The target was a biofilm development regulator of the YmgB/AriR family, from Erwiniaceae.

Target sequence: MPQTRVGPALQNYLDSPDEQYATEAAIIGSIVRKLVATTGHVNNRAIILALVNELESKNNPIHQDVLRNCLQIVVGHTPDENN

Starting nanobody, numbered sequentially along its chain: QVQLVESGGGLVQAGGSLRLSCAASGSISSFLAMGWYRQAPGKQRELVATIVIGGILLYADSVKGRFTISRDNAKNTVYLQMNSLKPEDTAVYYCRHVDSSSYDADSYWGQGTQVTVSS

Here is the predicted structure of the unmutated complex.
């Protein structure tokens, strides 16, 4: 199992996502696996930046609204300063 | 460390407008996202609008077309222009700033400002 260092709030969400956001959770998981494979580590900052890059891609097969939902999830599960 | 100063809340009639401001200061060179969440009595805190690094704008469906978020980069300040206000928009509005830590992201919250929309 590849190791991940996403924040605990995001990891908990990805382990049991809302059914309506299953596609978004899968996309975030794919980005996590890609980051681990290419750089050897992952954090919430890297996921946010990767999603921004995906949204800027003009030929991206993933619908823009789905990518924006992914961003909302990751930003929304960014730990408070005391986490 | 990031400090947030909120202003612009108040009481307004339905159909009216308000503009919220949130100024960030301190160690803000690692900006990732900044915006607004709200919490009505008895409800969970919810996203209203957020600006993400790279100029990406995120809005809750309930406010699309009525609210506009913008940022003044020189002042590290975000504004929420709230038009066509409804009683359902009544809530405490919290500014949120998401910034990089040493190796991840952390968020900071303002104290909140009350918005009350009368029918």
């Amino acid at each position: 199992m590849p190791q991940t260092r996403v924040g605990p709030a995001l990891q908990n969400y990805l382990d049991s996502p809302d059914e309506q956001y299953a596609t978004e959770a899968a996309i975030i998981g794919s980005i996590v696996r890609k980051l681990v494979a290419t750089t050897g580590h992952v954090n919430n900052r890297a996921i946010i930046l990767a999603l921004v890059n995906e949204l800027e891609s003009k030929n991206n097969p993933i619908h823009q609204d789905v990518l924006r939902n992914c961003l909302q999830i990751v930003v929304g599960h960014t730990p408070d300063e005391n986490n | 460390q990031v400090q947030l100063v909120e202003s612009g809340g108040g009481l307004v009639q339905a159909g009216g407008s308000l503009r919220l401001s949130c100024a960030a200061s301190g160690s803000i060179s690692s900006f990732l996202a900044m915006g607004w969440y709200r919490q009505a009595p008895g409800k969970q805190r919810e996203l209203v609008a957020t600006i993400v690094i790279g100029g990406i704008l995120l809005y809750a469906d309930s406010v699309k077309g009525r609210f506009t978020i913008s940022r003044d980069n020189a002042k590290n300040t975000v504004y929420l222009q709230m038009n066509s206000l409804k009683p359902e928009d009544t809530a405490v509005y919290y500014c949120r700033h998401v910034d990089s830590s040493s190796y991840d992201a952390d968020s900071y919250w303002g104290q909140g400002t009350q918005v009350t929309v009368s029918s």

All structures and outcomes here were computed by a structure prediction model, and none was tested experimentally.

We began with D104N, in the binder's CDR3, and the candidate was inferior to the starting design by the score. The change removed a negative charge while keeping the shape. Neither design could be placed reliably on the target, so no contact explained the result.

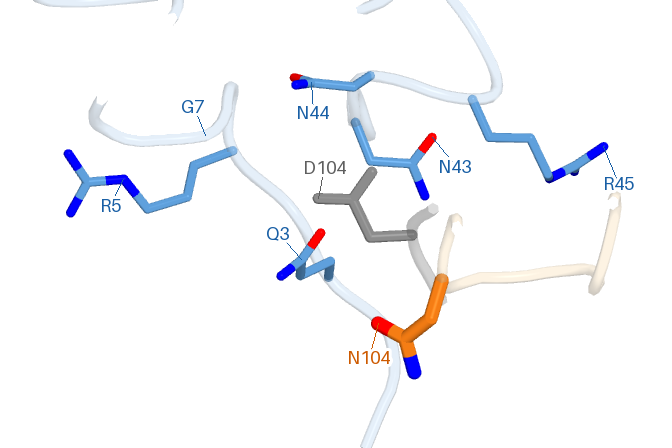
D104N near target Asn43, Asn44 and Arg45, with the old side chain gray, the new one orange and target residues blue. In every panel, a dashed line is a polar contact in that particular model; the description keeps to bonds found in a majority of the models.

D104H, at the same position, was also inferior. A ring replaced the small acid, and the binder's placement remained uncertain.

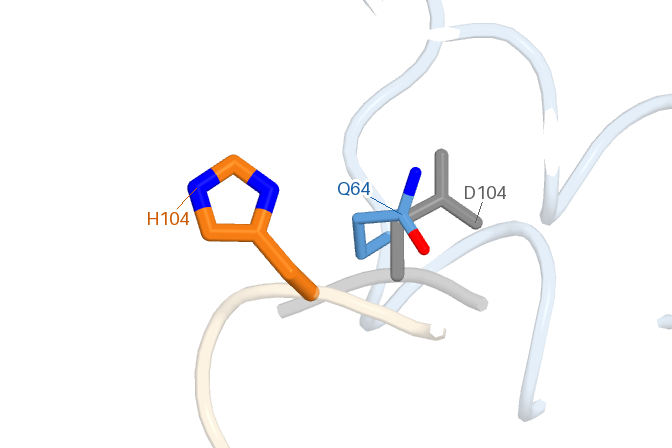
D104H near target Gln64, with the old binder laid onto the new pose.

In CDR2, L58M scored about level with the start. It exchanged a branched hydrophobic side chain for a flexible one, again with no trustworthy contacts.

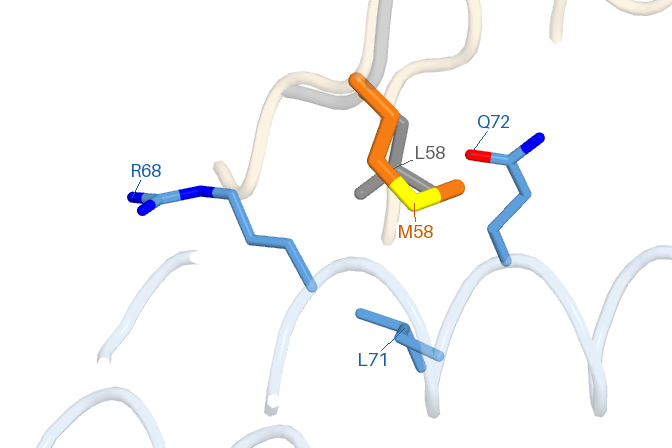
L58M with target Arg68, Leu71 and Gln72.

Then came L32Q in CDR1, inferior by the score. The side chain became polar, but without a dependable pose the cause was unclear.

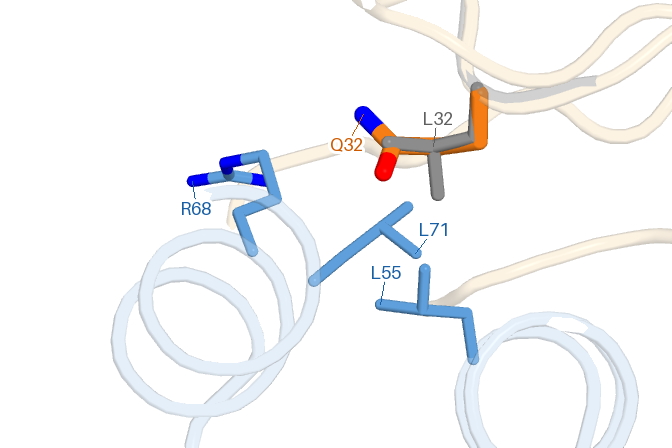
L32Q near target Leu55, Arg68 and Leu71, with the old binder laid onto the new pose.

A105Q, in CDR3, likewise gave an inferior candidate. A methyl group grew into a longer amide, and the model still could not settle on an interface.

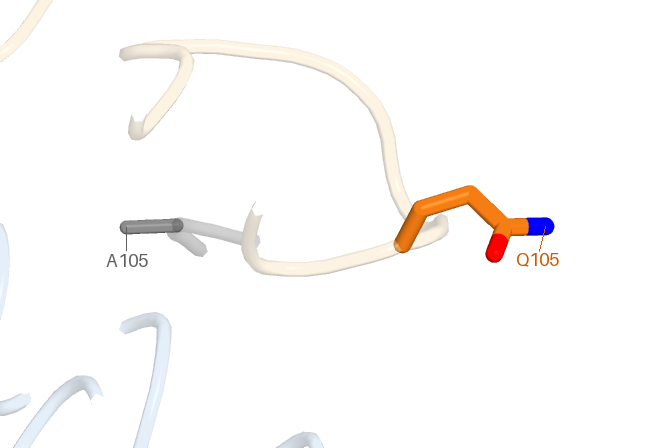
A105Q, with the old binder laid onto the new pose and no target residue close enough to draw.

With G54H, in CDR2, the candidate was far superior by the score. Where glycine had offered no side chain, histidine lay against target Val52 and Glu56 and hydrogen-bonded to the glutamate. Its ring could both cover a hydrophobic surface and satisfy a polar neighbor, which probably helped fix the binder in place. We now had an interpretable pose, and this became the current lead.

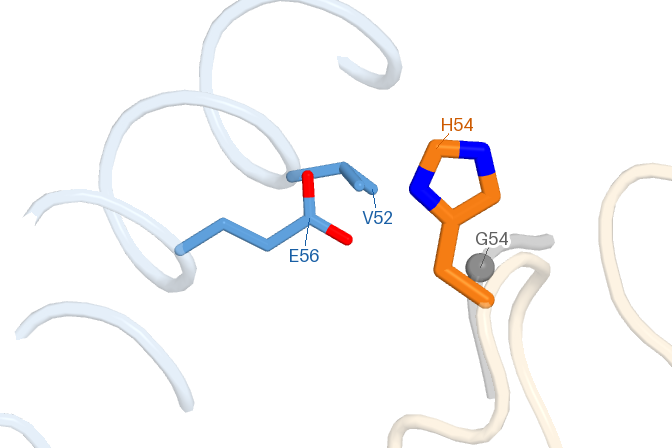
G54H with target Val52 and Glu56.

D106R, in CDR3, proved superior to that lead. The binder's aspartate had sat against target Glu81, putting two negative charges together. Arginine kept the contact and formed a salt bridge, while binder Arg96 gained packing against target Gly76. Relief of the repulsion was a likely reason, and the change was carried forward.

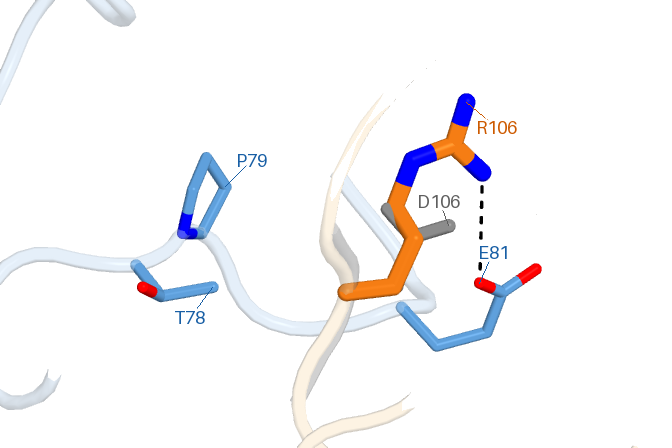
D106R with target Thr78, Pro79 and Glu81.

Also in CDR3, R96V was inferior by the score. Arginine had touched target Gly76 and hydrogen-bonded to the backbone of Val75 and Thr78. The short, nonpolar valine made no lasting target contact, and new packing between binder Tyr37 and target Gly76 apparently did not compensate.

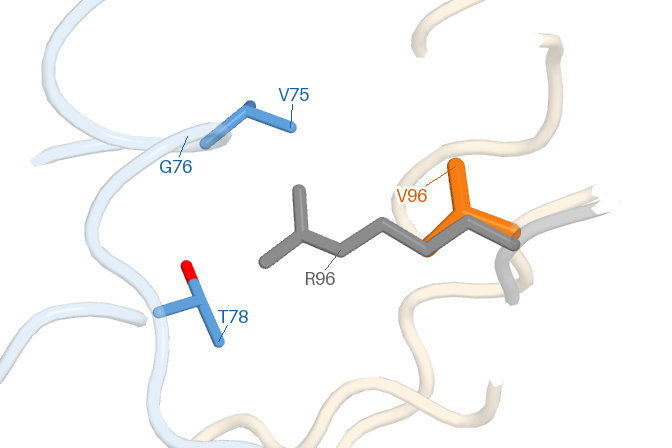
R96V with target Val75, Gly76 and Thr78.

L58W left the score roughly unchanged. Leucine had rested on target Arg68, Leu71 and Gln72. Tryptophan gave up Leu71 but added a hydrogen bond to target Asn69. Elsewhere, binder Ala33 gained target Val75, and binder Ala105 lost target Arg45. These trades seemed to cancel, and Leu58 stayed.

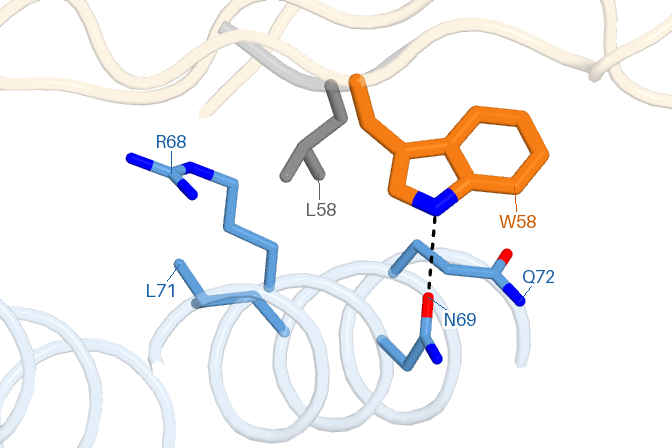
L58W with target Arg68, Asn69, Leu71 and Gln72.

The candidate carrying L32Y was far inferior to the current lead. Leucine had only grazed target Arg45, Ile48 and Leu49, yet with tyrosine the model could no longer place the binder reliably. Since glutamine had also fared poorly, this position may have needed a moderately sized, wholly nonpolar side chain.

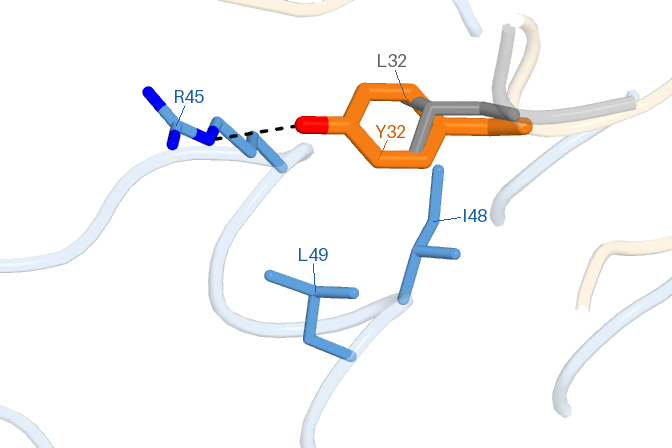
L32Y with target Arg45, Ile48 and Leu49.

D104H, now made in the current lead, came out inferior. Aspartate had nestled against target Asn43 and Asn44, hydrogen-bonding to the backbone of Asn44 and Arg45. Histidine held no steady contact, and packing shifted elsewhere. Those two target residues began a helix, where exposed backbone NH groups typically suit a carboxylate. That could also fit the earlier result with neutral asparagine, although its pose was uncertain.

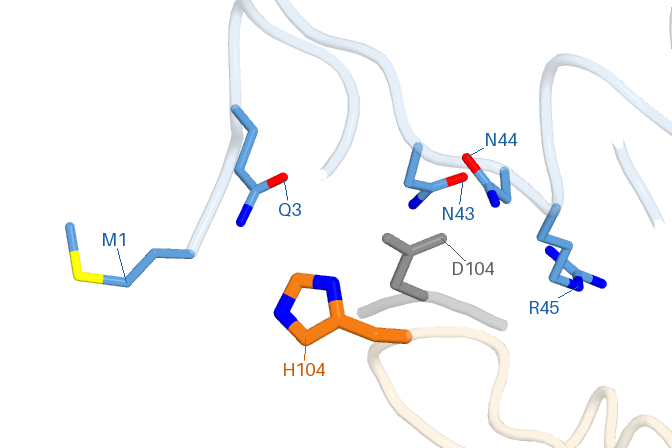
D104H with target Asn43, Asn44 and Arg45.

For L58Q, the score was inferior. Glutamine kept leucine's contact with target Gln72 and hydrogen-bonded to the backbone of Arg68, but lost the packing on Arg68 and Leu71. With methionine and tryptophan both tolerated, hydrophobic surface seemed more useful here than an added hydrogen bond.

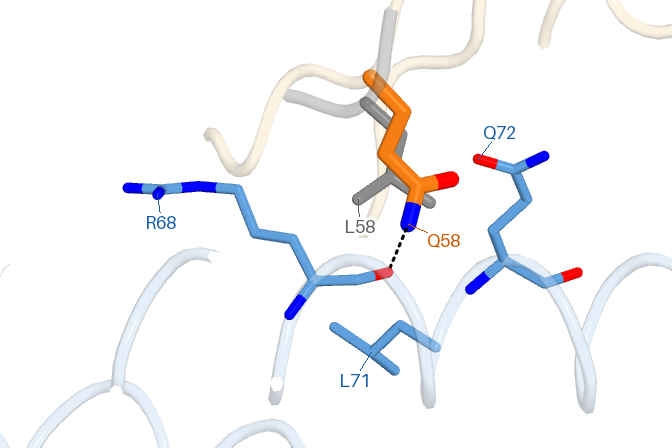
L58Q with target Arg68, Leu71 and Gln72.

R96W was far inferior by the score. Tryptophan leaned on target Val75 without making arginine's backbone hydrogen bonds, and the pose moved. Binder Leu32 gained packing, but binder Leu47, Val52 and Ser100 lost their contacts with target Gln72, Leu71 and Arg45, respectively. The double ring was probably too bulky.

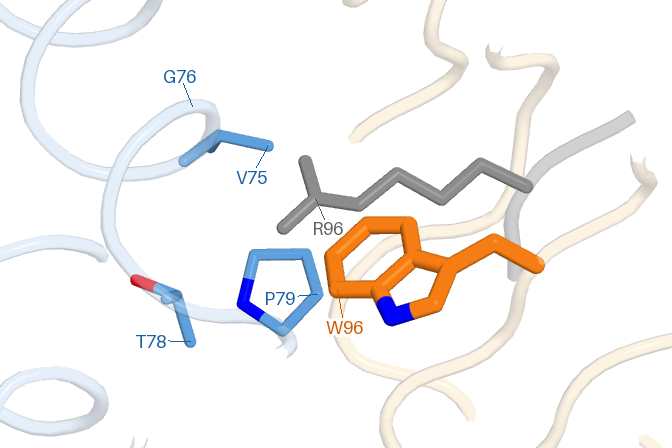
R96W with target Val75, Gly76, Thr78 and Pro79.

R96H, at that position, was superior and became the current lead. Histidine only brushed target Val75, so arginine's hydrogen bonds were evidently dispensable. Binder Leu32 now met target Arg45, and binder Ala33 met target Val75. However, binder Val52 lost target Leu71, and binder Ser107 lost hydrogen bonds to target Pro79 and Asp80. The contacts did not clearly explain the gain. Perhaps a medium-sized polar ring let CDR1 settle while filling the space better than valine or tryptophan.

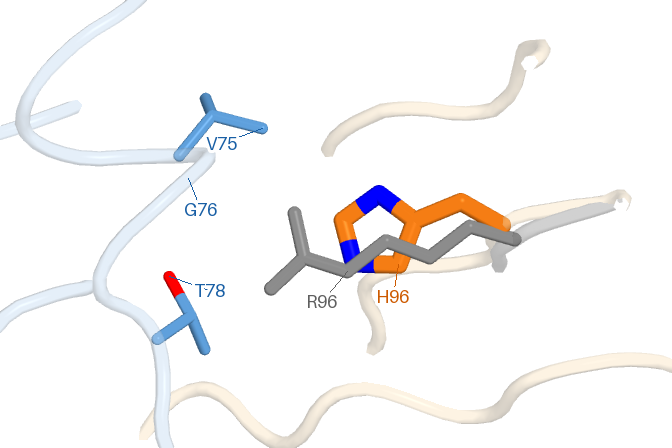
R96H with target Val75, Gly76 and Thr78.

In CDR1, A33L produced a far inferior candidate. Leucine touched target Val75, as alanine had, but contacts were lost in all three binder loops: Leu32 with target Arg45, Ile56 with target Leu71, and Ser107 with the backbone of target Thr78. The larger side chain plausibly wedged the surfaces apart.

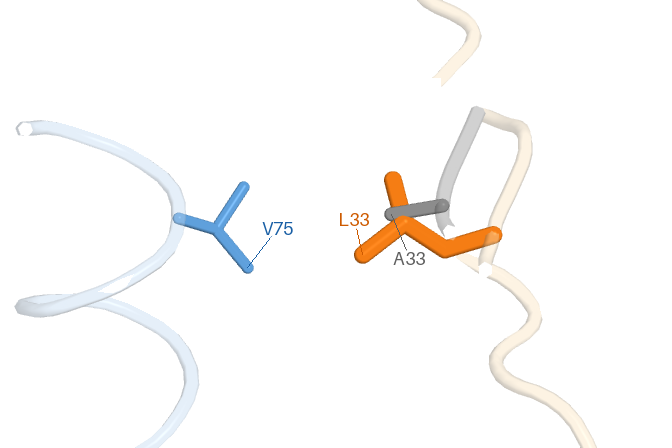
A33L with target Val75.

By the score, R106T was about equal to the current lead. Threonine lay against target Asp80 and Glu81 without arginine's salt bridge. Binder His96 gained packing on target Val75, while binder Trp109 lost its hydrogen bond to target Asp80. This suggested that removing the original negative charge had mattered more than adding a positive one. Arg106 stayed.

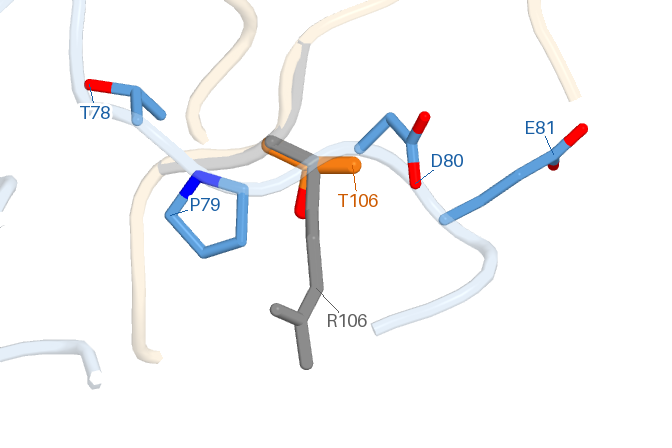
R106T with target Thr78, Pro79, Asp80 and Glu81.

S107Y, in CDR3, scored as inferior. Serine had packed on target Thr78 and hydrogen-bonded to its backbone, while its own backbone paired with target Pro79 and Glu81. Tyrosine reached further, touching target Val75, His77, Thr78 and Pro79 and hydrogen-bonding to Asn44 and the backbone of Val74. But the backbone pairing disappeared, along with binder Arg106's packing on target Glu81 and binder Trp109's bond to target Asp80. A close fit along this target loop appeared to count for more than a wider reach.

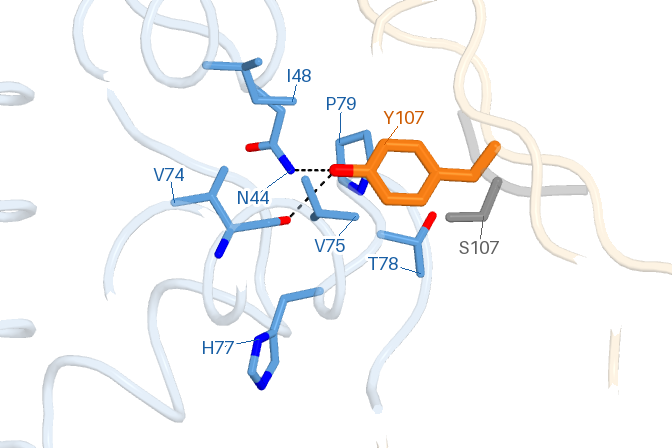
S107Y with target Asn44, Val74, Val75, His77, Thr78 and Pro79.

The best design overall therefore carried G54H, D106R and R96H. It was far superior to the start by the score, and its interface was predicted with confidence.

Final sequence: QVQLVESGGGLVQAGGSLRLSCAASGSISSFLAMGWYRQAPGKQRELVATIVIHGILLYADSVKGRFTISRDNAKNTVYLQMNSLKPEDTAVYYCHHVDSSSYDARSYWGQGTQVTVSS

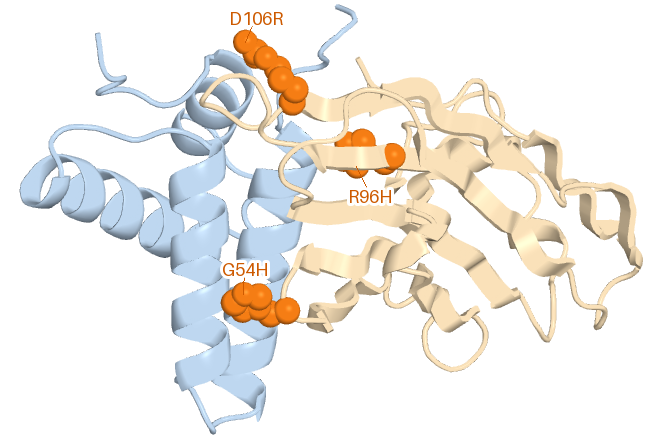
The final complex, with the target pale blue, the binder pale orange and side chains that differ from the start as orange spheres.

So what did this target want from a binder? On its helices, the predictions favored histidine at binder position 54, against target Val52 and Glu56, the change that brought the large gain. Hydrophobic binder residues surrounded it: Ile53, Ile56, Leu58 and Leu47 together covered target Val52, Leu55, Arg68, Leu71 and Gln72. Near target Val75, the predictions favored a small alanine at binder position 33 and histidine at 96.

Around target Asn43 to Arg45, they favored binder Asp104 for its backbone hydrogen bonds, with binder Leu32, Ser100 and Ala105 resting on the arginine. Along the target loop from Thr78 to Glu81, they favored a small serine at binder position 107 and a positive or neutral polar residue at 106, supported by binder Tyr108 and Trp109.

The predictions argued against an acid facing target Glu81, against replacing binder Asp104, and against glutamine at binder position 32 or 58 or valine at 96. Above all, they disfavored extra bulk at binder positions 32, 33 and 107 and tryptophan at 96, where a large side chain came with lost contacts elsewhere or the loss of a reliable pose.